# Designing a small binder for a Leptospira OmpA-like domain

The site on this OmpA-like domain-containing protein from Leptospira mixes exposed hydrophobic side chains with charged residues and loop backbone. A binder has to cover the greasy parts without stranding polar groups that would otherwise bond to water.

Target sequence: MIFENPYQKTEKQTDVTSFTIYFAKKSNLIPKPDLVRLQTVADFLNRNRNYEIHIDAHAVEGKNNEENIMISEKRSLEVERFLLIHFVEPNQIRRLFYGNTKSPNQTKEHEALNRRVEIQLHPMN

Starting 94-residue minibinder: MKLNEEKYNKKQRKFLRKLNKKNKKIFNKVYDEYLNSDDDDDYDDLWELTLKRYIKYFKKKLKKLKKEGEKELAKIAKLFLKQTKKNYKIIKKQ

This is the structural model for those sequences.
């Protein structure tokens, strides 16, 4: 069976349709490798004004629920701001933040997996 | 933005690539300055400073292009300047 997938390498340019950015404890600094991926996302959104990005941010390492909301909001804003300075249109950005309410395993061993922003690209409408 | 190059001729597409490259250099310089700062509470200033430098750059570029008679390239630079100012207002309100 001839596997046709290896010759569709031009579609690899959209391999960033879904990924997760992980953050250091109580940080909203986007790691440099993720800035590279977000640049690819910004280029895609600029070529495809009919697509939107969903930014869903989380934090579990705050001292209480309100701090988790604040940290998750800051994480979501940093991603949005990167996209804006790279000329993504505001109407292409759906930004939400959840504090710890969407992190099912909040044990200390899993804390690093929960300090995150989930990125998804979707067609509009 | 008109980053889809279908509507631009070769000279305009080359100009767009140069603008994008310059903007990336500006952001990287501001980002590096921010990472090397001893003041950890200025991360929000990263984006405002970047956009202020973009405004300065595009204003200077627009003036030069008008002097050179590059009317079509000046229209492109004006679009970037206008969007940069709009983005600055958005981020400042957050």
């Amino acid at each position: 069976m001839i596997f046709e997938n290896p010759y569709q390498k031009t579609e690899k340019q959209t391999d960033v349709t879904s990924f997760t950015i992980y953050f250091a404890k109580k940080s909203n600094l986007i790691p440099k490798p993720d800035l590279v991926r977000l640049q690819t996302v910004a280029d895609f959104l600029n070529r495809n004004r009919n697509y939107e990005i969903h930014i869903d941010a989380h934090a579990v390492e705050g001292k209480n629920n309100e701090e988790n909301i604040m940290i998750s909001e800051k994480r979501s804003l940093e991603v949005e701001r990167f996209l804006l300075i790279h000329f993504v249109e505001p109407n292409q950005i759906r930004r939400l933040f959840y504090g710890n309410t969407k992190s099912p395993n909040q044990t200390k061993e899993h804390e690093a997996l929960n300090r995150r922003v989930e990125i998804q690209l979707h067609p509009m409408n | 933005m008109k980053l889809n190059e279908e509507k631009y001729n070769k000279k305009q597409r080359k100009f767009l690539r140069k603008l994008n490259k310059k903007n990336k250099k500006i952001f990287n310089k501001v980002y590096d300055e921010y990472l090397n700062s001893d003041d950890d509470d200025d991360y929000d200033d990263l984006w405002e400073l970047t956009l202020k430098r973009y405004i300065k750059y595009f204003k200077k570029k627009l003036k030069k292009l008008k002097k050179e008679g590059e009317k079509e390239l000046a229209k492109i630079a004006k679009l970037f300047l206008k969007q940069t100012k709009k983005n600055y207002k958005i981020i400042k309100k957050q």

All structures and outcomes here come from a structural model, so they are plausible predictions that no measurement has verified. Each mutant is compared with its parent, the best design so far, and its substitutions are kept only where stated. Substitutions are always in the binder.

## L3I and W47V

Binder L3 touches target N46, while W47 lies against target E78, R81, F82 and I85 and hydrogen-bonds to E78. With L3I and W47V, the modelled interface deteriorates sharply. I3 has no steady contact, V47 only grazes target R81 and I85, and binder Y31 and L35 lose target L29. Valine probably cannot replace the indole's broad face and NH donor, though L3I may share the blame.

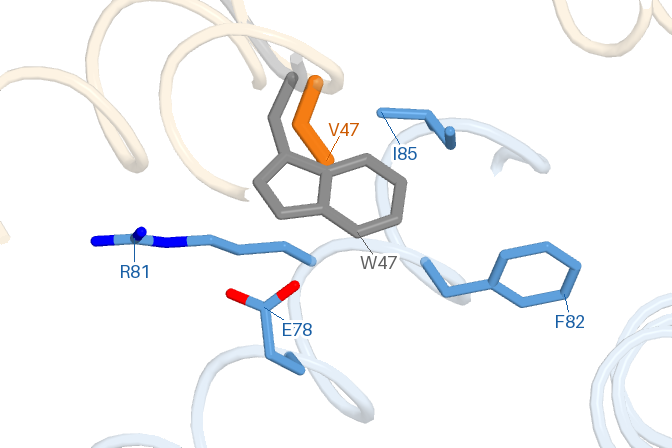
W47V beside target E78, R81, F82 and I85, with the old side chain gray, the new one orange and target residues blue. Here and below, any dashes link polar atoms that lie close in one sampled model; some don't hold up in repeat predictions, and the text doesn't count them.

## F27Y and Y31F

On the first helix, binder F27 rests on target F82 and I85. Y31 touches target L29 and L35 and hydrogen-bonds to the I30 backbone. The F27Y/Y31F mutant is a far poorer predicted binder, with no reliable placement on the target. Adding a hydroxyl at a hydrophobic contact could be costly, as could removing one from a hydrogen bond.

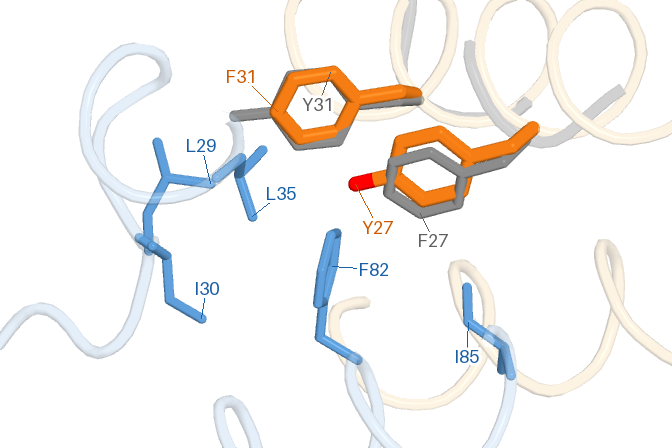
F27Y and Y31F laid onto the parent's pose, with target L29, I30, L35, F82 and I85.

## K24S and L35V

Binder K24 lies against target Q39, and binder L35 against target L29. With K24S and L35V, predicted binding is improved, and this mutant becomes the parent. S24 brushes target Q39 and H86, V35 keeps L29, and binder Y54 loses target F87. Shorter side chains may let the helix settle more easily, but the contacts offer no clear explanation.

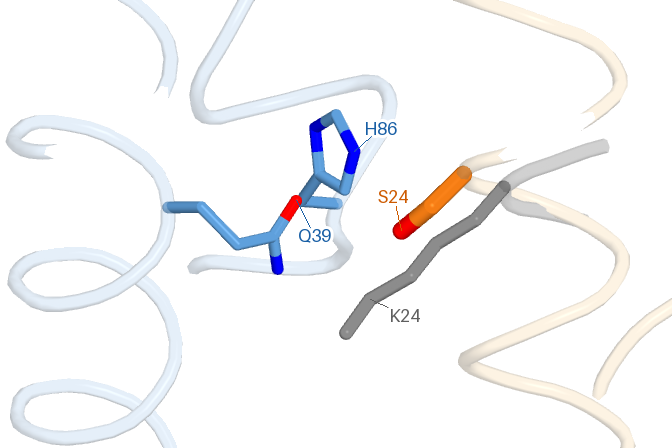
K24S with target Q39 and H86.

## R17F and Y31F

Binder R17 has no steady target contact. Y31 now touches target L29, K32 and L35, still bonding to the I30 backbone. R17F with Y31F is expected to be a much weaker binder. F17 finds no partner, and F31 keeps the ring packing but lacks the hydrogen bond, making the missing hydroxyl the likelier culprit.

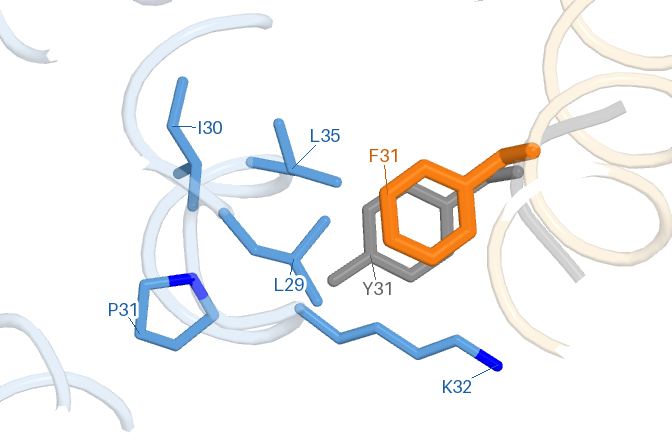
Y31F with target L29, I30, P31, K32 and L35.

## Y31K and T84N

Y31K replaces the same tyrosine, and T84N changes a third-helix residue that grazes target F87. Predicted binding is greatly reduced, and the pose is too uncertain to assign contacts. A flexible lysine may be a poor stand-in for the ring, although T84N could also be responsible.

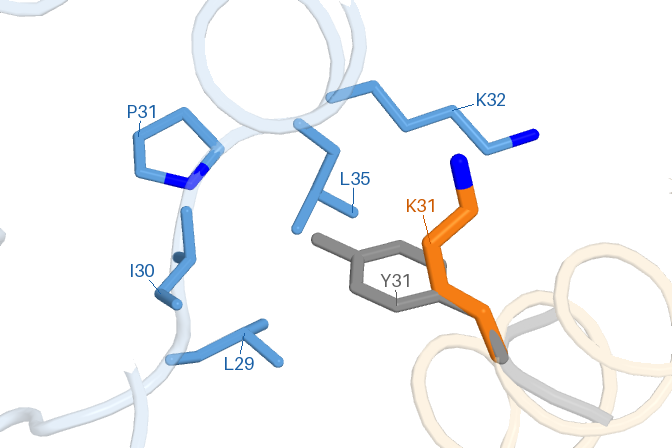
Y31K laid onto the parent's pose, with target L29, I30, P31, K32 and L35.

## N23I and D32T

Binder N23 lightly touches target F87, and binder D32 forms a salt bridge with target K32. N23I with D32T leaves predicted binding essentially unchanged. I23 packs against F87, but the salt bridge goes and the pose shifts, separating binder L3 from target N46 and Y31 from target K32. Gains and losses may cancel.

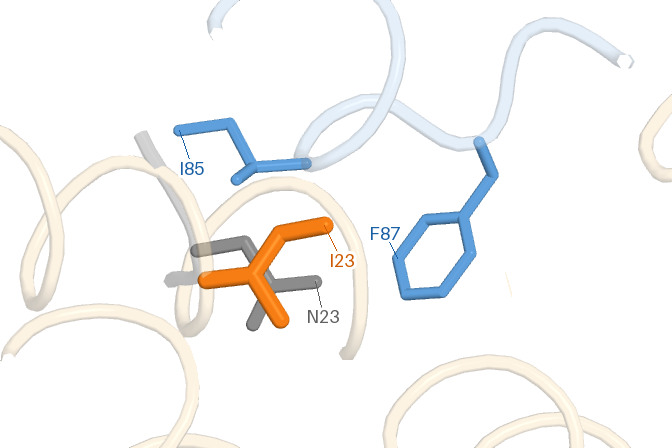
N23I with target I85 and F87.

## Y31R and Q83M

Y31R alters the tyrosine on the target's L29–L35 stretch, while Q83M alters a residue lying on target F87. The modelled interface is about as good as the parent's. R31 keeps target L35 and the I30 backbone bond, and M83 keeps F87, though contacts with target L29 and K32 slip, including the salt bridge. Arginine's guanidinium apparently can stand in for the hydroxyl as a donor.

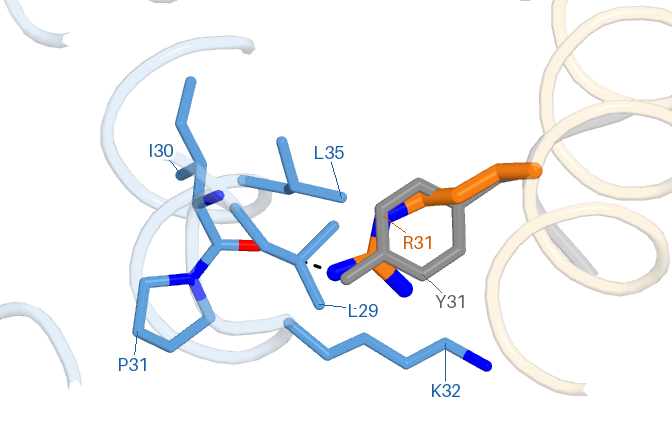
Y31R with target L29, I30, P31, K32 and L35.

## R17F and N20F

Binder R17 has no lasting partner, and N20 only skims target Q39 and D43. The R17F/N20F mutant is a better predicted binder and becomes the parent. F20 packs against target N46 and F87, while binder N23 gains F87 and F27 gains target H86. F17 makes no steady contact, so the ring at 20 is the more obvious contributor, though neither is tested alone.

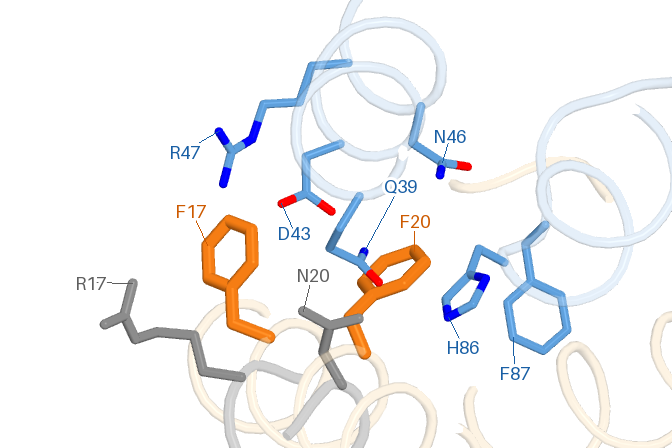
N20F and R17F with target Q39, D43, N46, R47, H86 and F87.

## Q94H

The binder's terminal Q94 touches target L77 and hydrogen-bonds to E80 and R81. With Q94H, the modelled interface deteriorates badly. H94 merely brushes target R81. Binder Y54 gains a bond to target H86, but N23 and N87 lose their packing on target F87 and L84. Glutamine's flexible amide donates and accepts at once, which the stiffer imidazole apparently cannot match here.

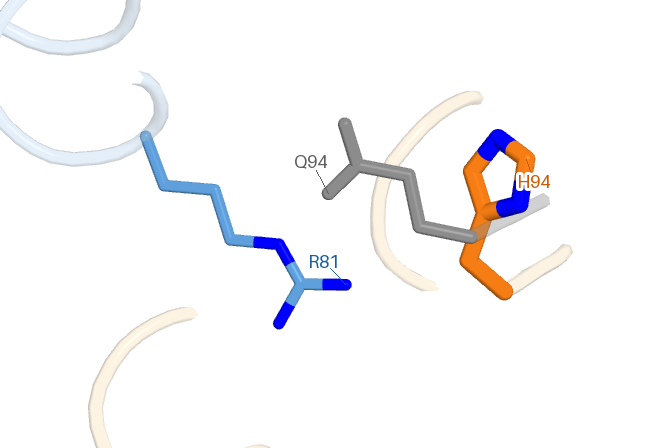
Q94H with target R81, the parent laid onto the new pose.

## F17Y

F17Y adds a hydroxyl to a binder ring with no steady target contact. The mutant is expected to be a weaker binder. Y17 also has no partner, and binder N23 loses target F87, but the contacts do not explain why.

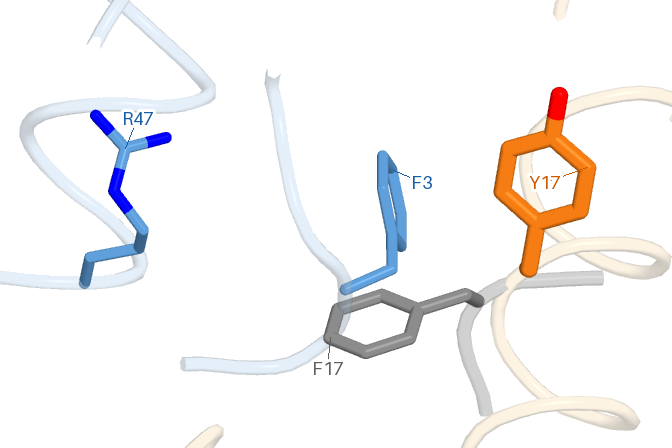
F17Y with target F3 and R47.

## Y54I and I91D

Binder Y54 covers target I85 and F87, and I91 lies along target R81. Y54I with I91D reduces predicted binding. D91 forms a salt bridge with R81, while I54 reaches only I85. The pose shifts: binder L19 and F20 gain contacts, but M1, N23 and F27 lose theirs to target E89, F87 and H86. The new charge pair seems not to repay the rearrangement.

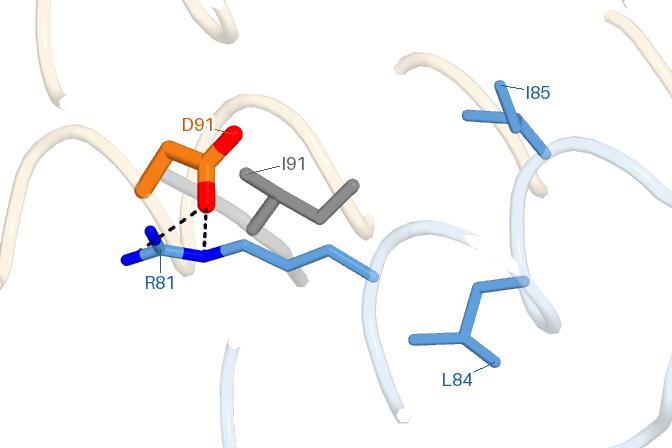
I91D with target R81, L84 and I85.

## N23A

Binder N23 now sits against target F87. Trimming it with N23A improves the modelled interface, and this mutant becomes the parent. A23 only grazes F87, while binder Y54 gains a hydrogen bond to the target's I85 backbone. Alanine favors helices and may ease the fit beside F87, which the bulkier isoleucine tried earlier might not do.

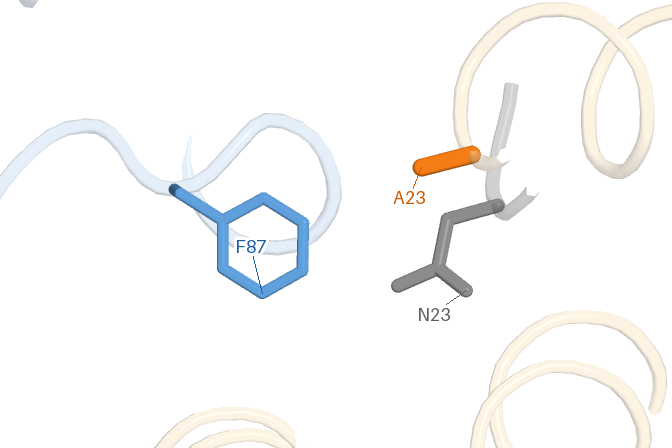
N23A with target F87.

## Y31F and Y54Q

Binder Y31 now bonds to the backbone of target I30 and K32 alongside its packing. Y54 bonds to the target's I85 backbone and touches I85 and F87. Y31F with Y54Q gives a poorer predicted binder. Q54 keeps its bond but loses the packing. F31 loses its bonds and target K32, and binder V35 loses target L29. New contacts with target H86 and F87 do not compensate, and the missing hydroxyl at 31 is again suspect.

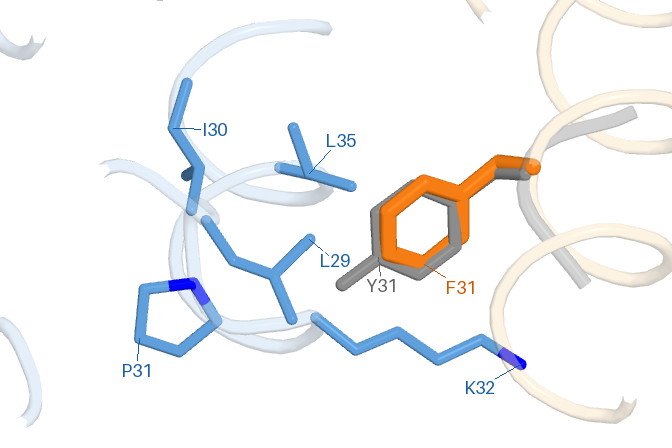
Y31F with target L29, I30, P31, K32 and L35.

## Y34V

Binder Y34 just reaches target L29. After Y34V, predicted binding is about the same. V34 has no steady contact, and binder Y43 picks up L29, suggesting that the ring at 34 is dispensable.

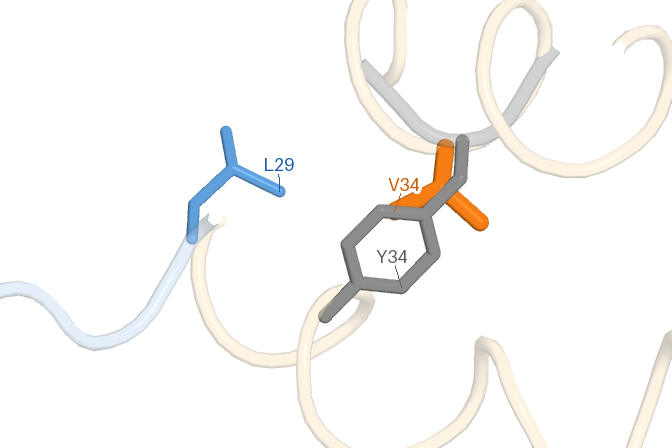
Y34V with target L29.

## T50I

On the second helix, binder T50 rests against target I85. The T50I mutant is expected to be a far weaker binder. I50 still touches I85 and binder Y43 gains target L29, but S24, F27 and Y31 lose contacts with target Q39, L35 and L29, respectively. The extra bulk may displace the first helix.

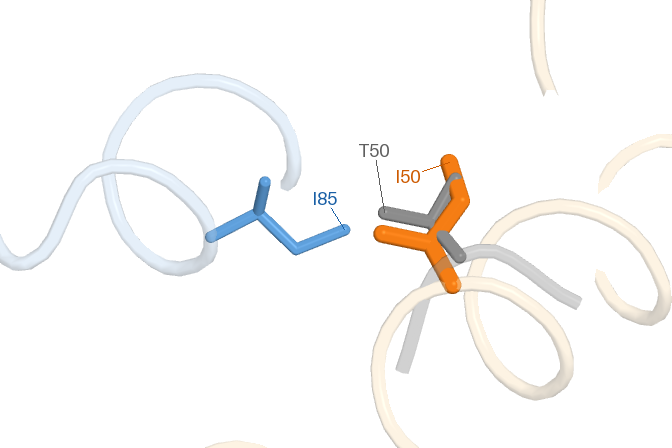
T50I with target I85.

## L16I

Binder L16 has no steady target contact. L16I makes no appreciable difference to predicted binding. I16 has no steady contact either, as fits a peripheral position.

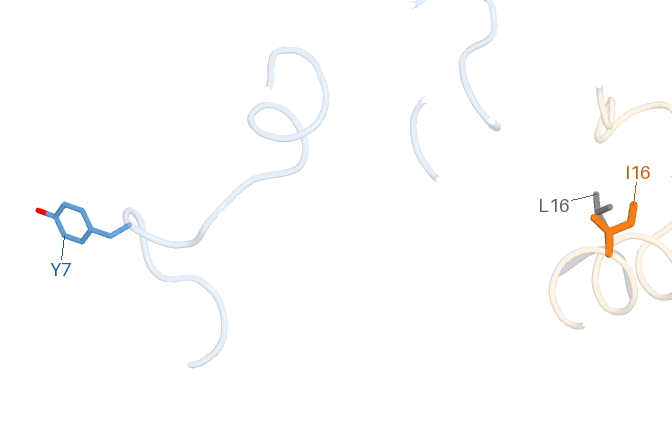
L16I with target Y7.

## Y54Q

Y54Q on its own replaces the binder tyrosine that covers target I85 and F87 and bonds to the I85 backbone. The modelled interface holds level. Q54 only skims I85, while binder A23 packs against F87, perhaps compensating. This points to Y31F as the cause of the loss when the two were paired.

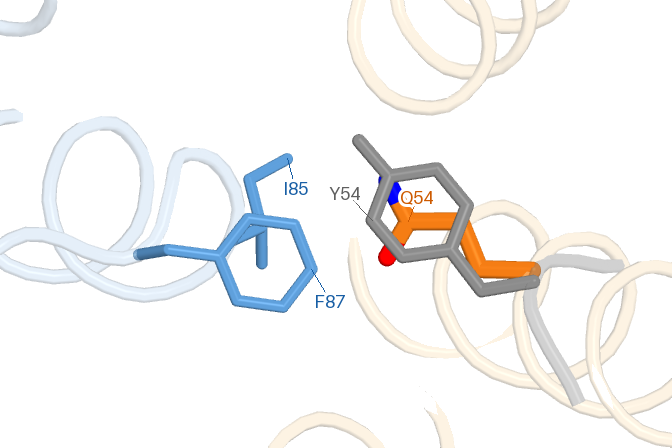
Y54Q with target I85 and F87.

## L16I and Y43N

Neither binder L16 nor the loop residue Y43 has a steady target contact in the parent. With L16I and Y43N, predicted binding is effectively unchanged. I16 now touches target F3, N43 has no partner, and the binder's M1 backbone bonds to target R49. These peripheral contacts apparently add little.

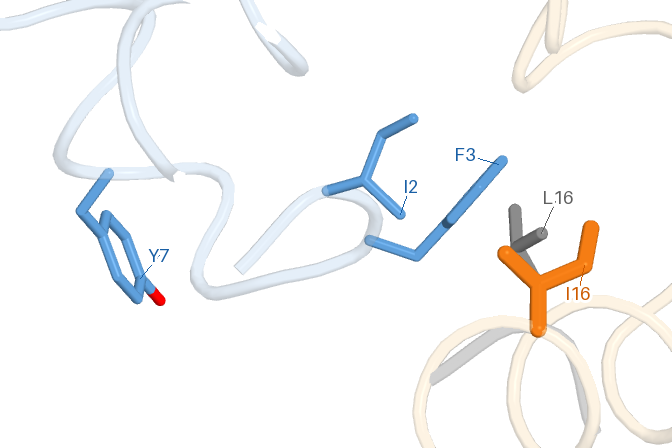
L16I with target I2, F3 and Y7.

## What this target wants

The best design carries R17F, N20F, N23A, K24S and L35V, all on the first helix. It is a far better predicted binder than the start, with a confidently modelled interface.

Final sequence: MKLNEEKYNKKQRKFLFKLFKKASKIFNKVYDEYVNSDDDDDYDDLWELTLKRYIKYFKKKLKKLKKEGEKELAKIAKLFLKQTKKNYKIIKKQ

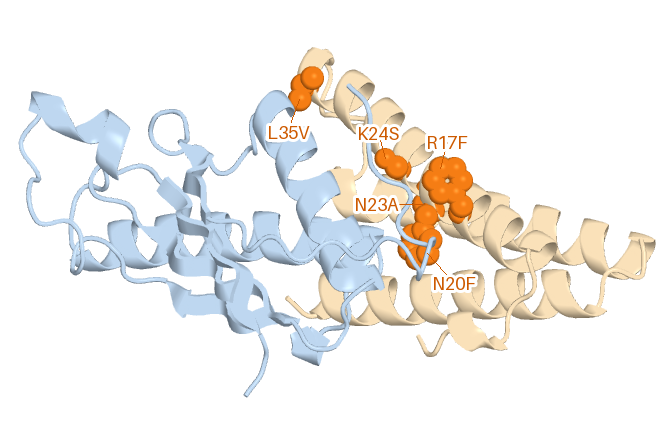
The final complex, with the target pale blue, the binder pale orange and side chains that differ from the start as orange spheres.

The predictions favor aromatic cover for the target's hydrophobic patch. Binder F27 and W47 meet target F82 and I85, while F20, F58 and F80 gather around target F87. Smaller side chains suit the nearby binder positions: alanine at 23, threonine at 50, and the pairing of serine at 24 with valine at 35.

Around this patch, the predictions favor well-placed hydrogen bonds. Binder position 31 appears to need a donor that reaches the target's I30 backbone, with tyrosine or arginine serving. Binder W47 bonds to target E78, and Q94 to target E80 and R81. Binder positions 16, 34 and 54 tolerate the single substitutions tried.

The modelled results argue against phenylalanine at 31, isoleucine at 50, histidine at 94 and tyrosine at 17. Shrinking W47 and putting lysine at 31 also look risky, though each is tested only alongside another substitution.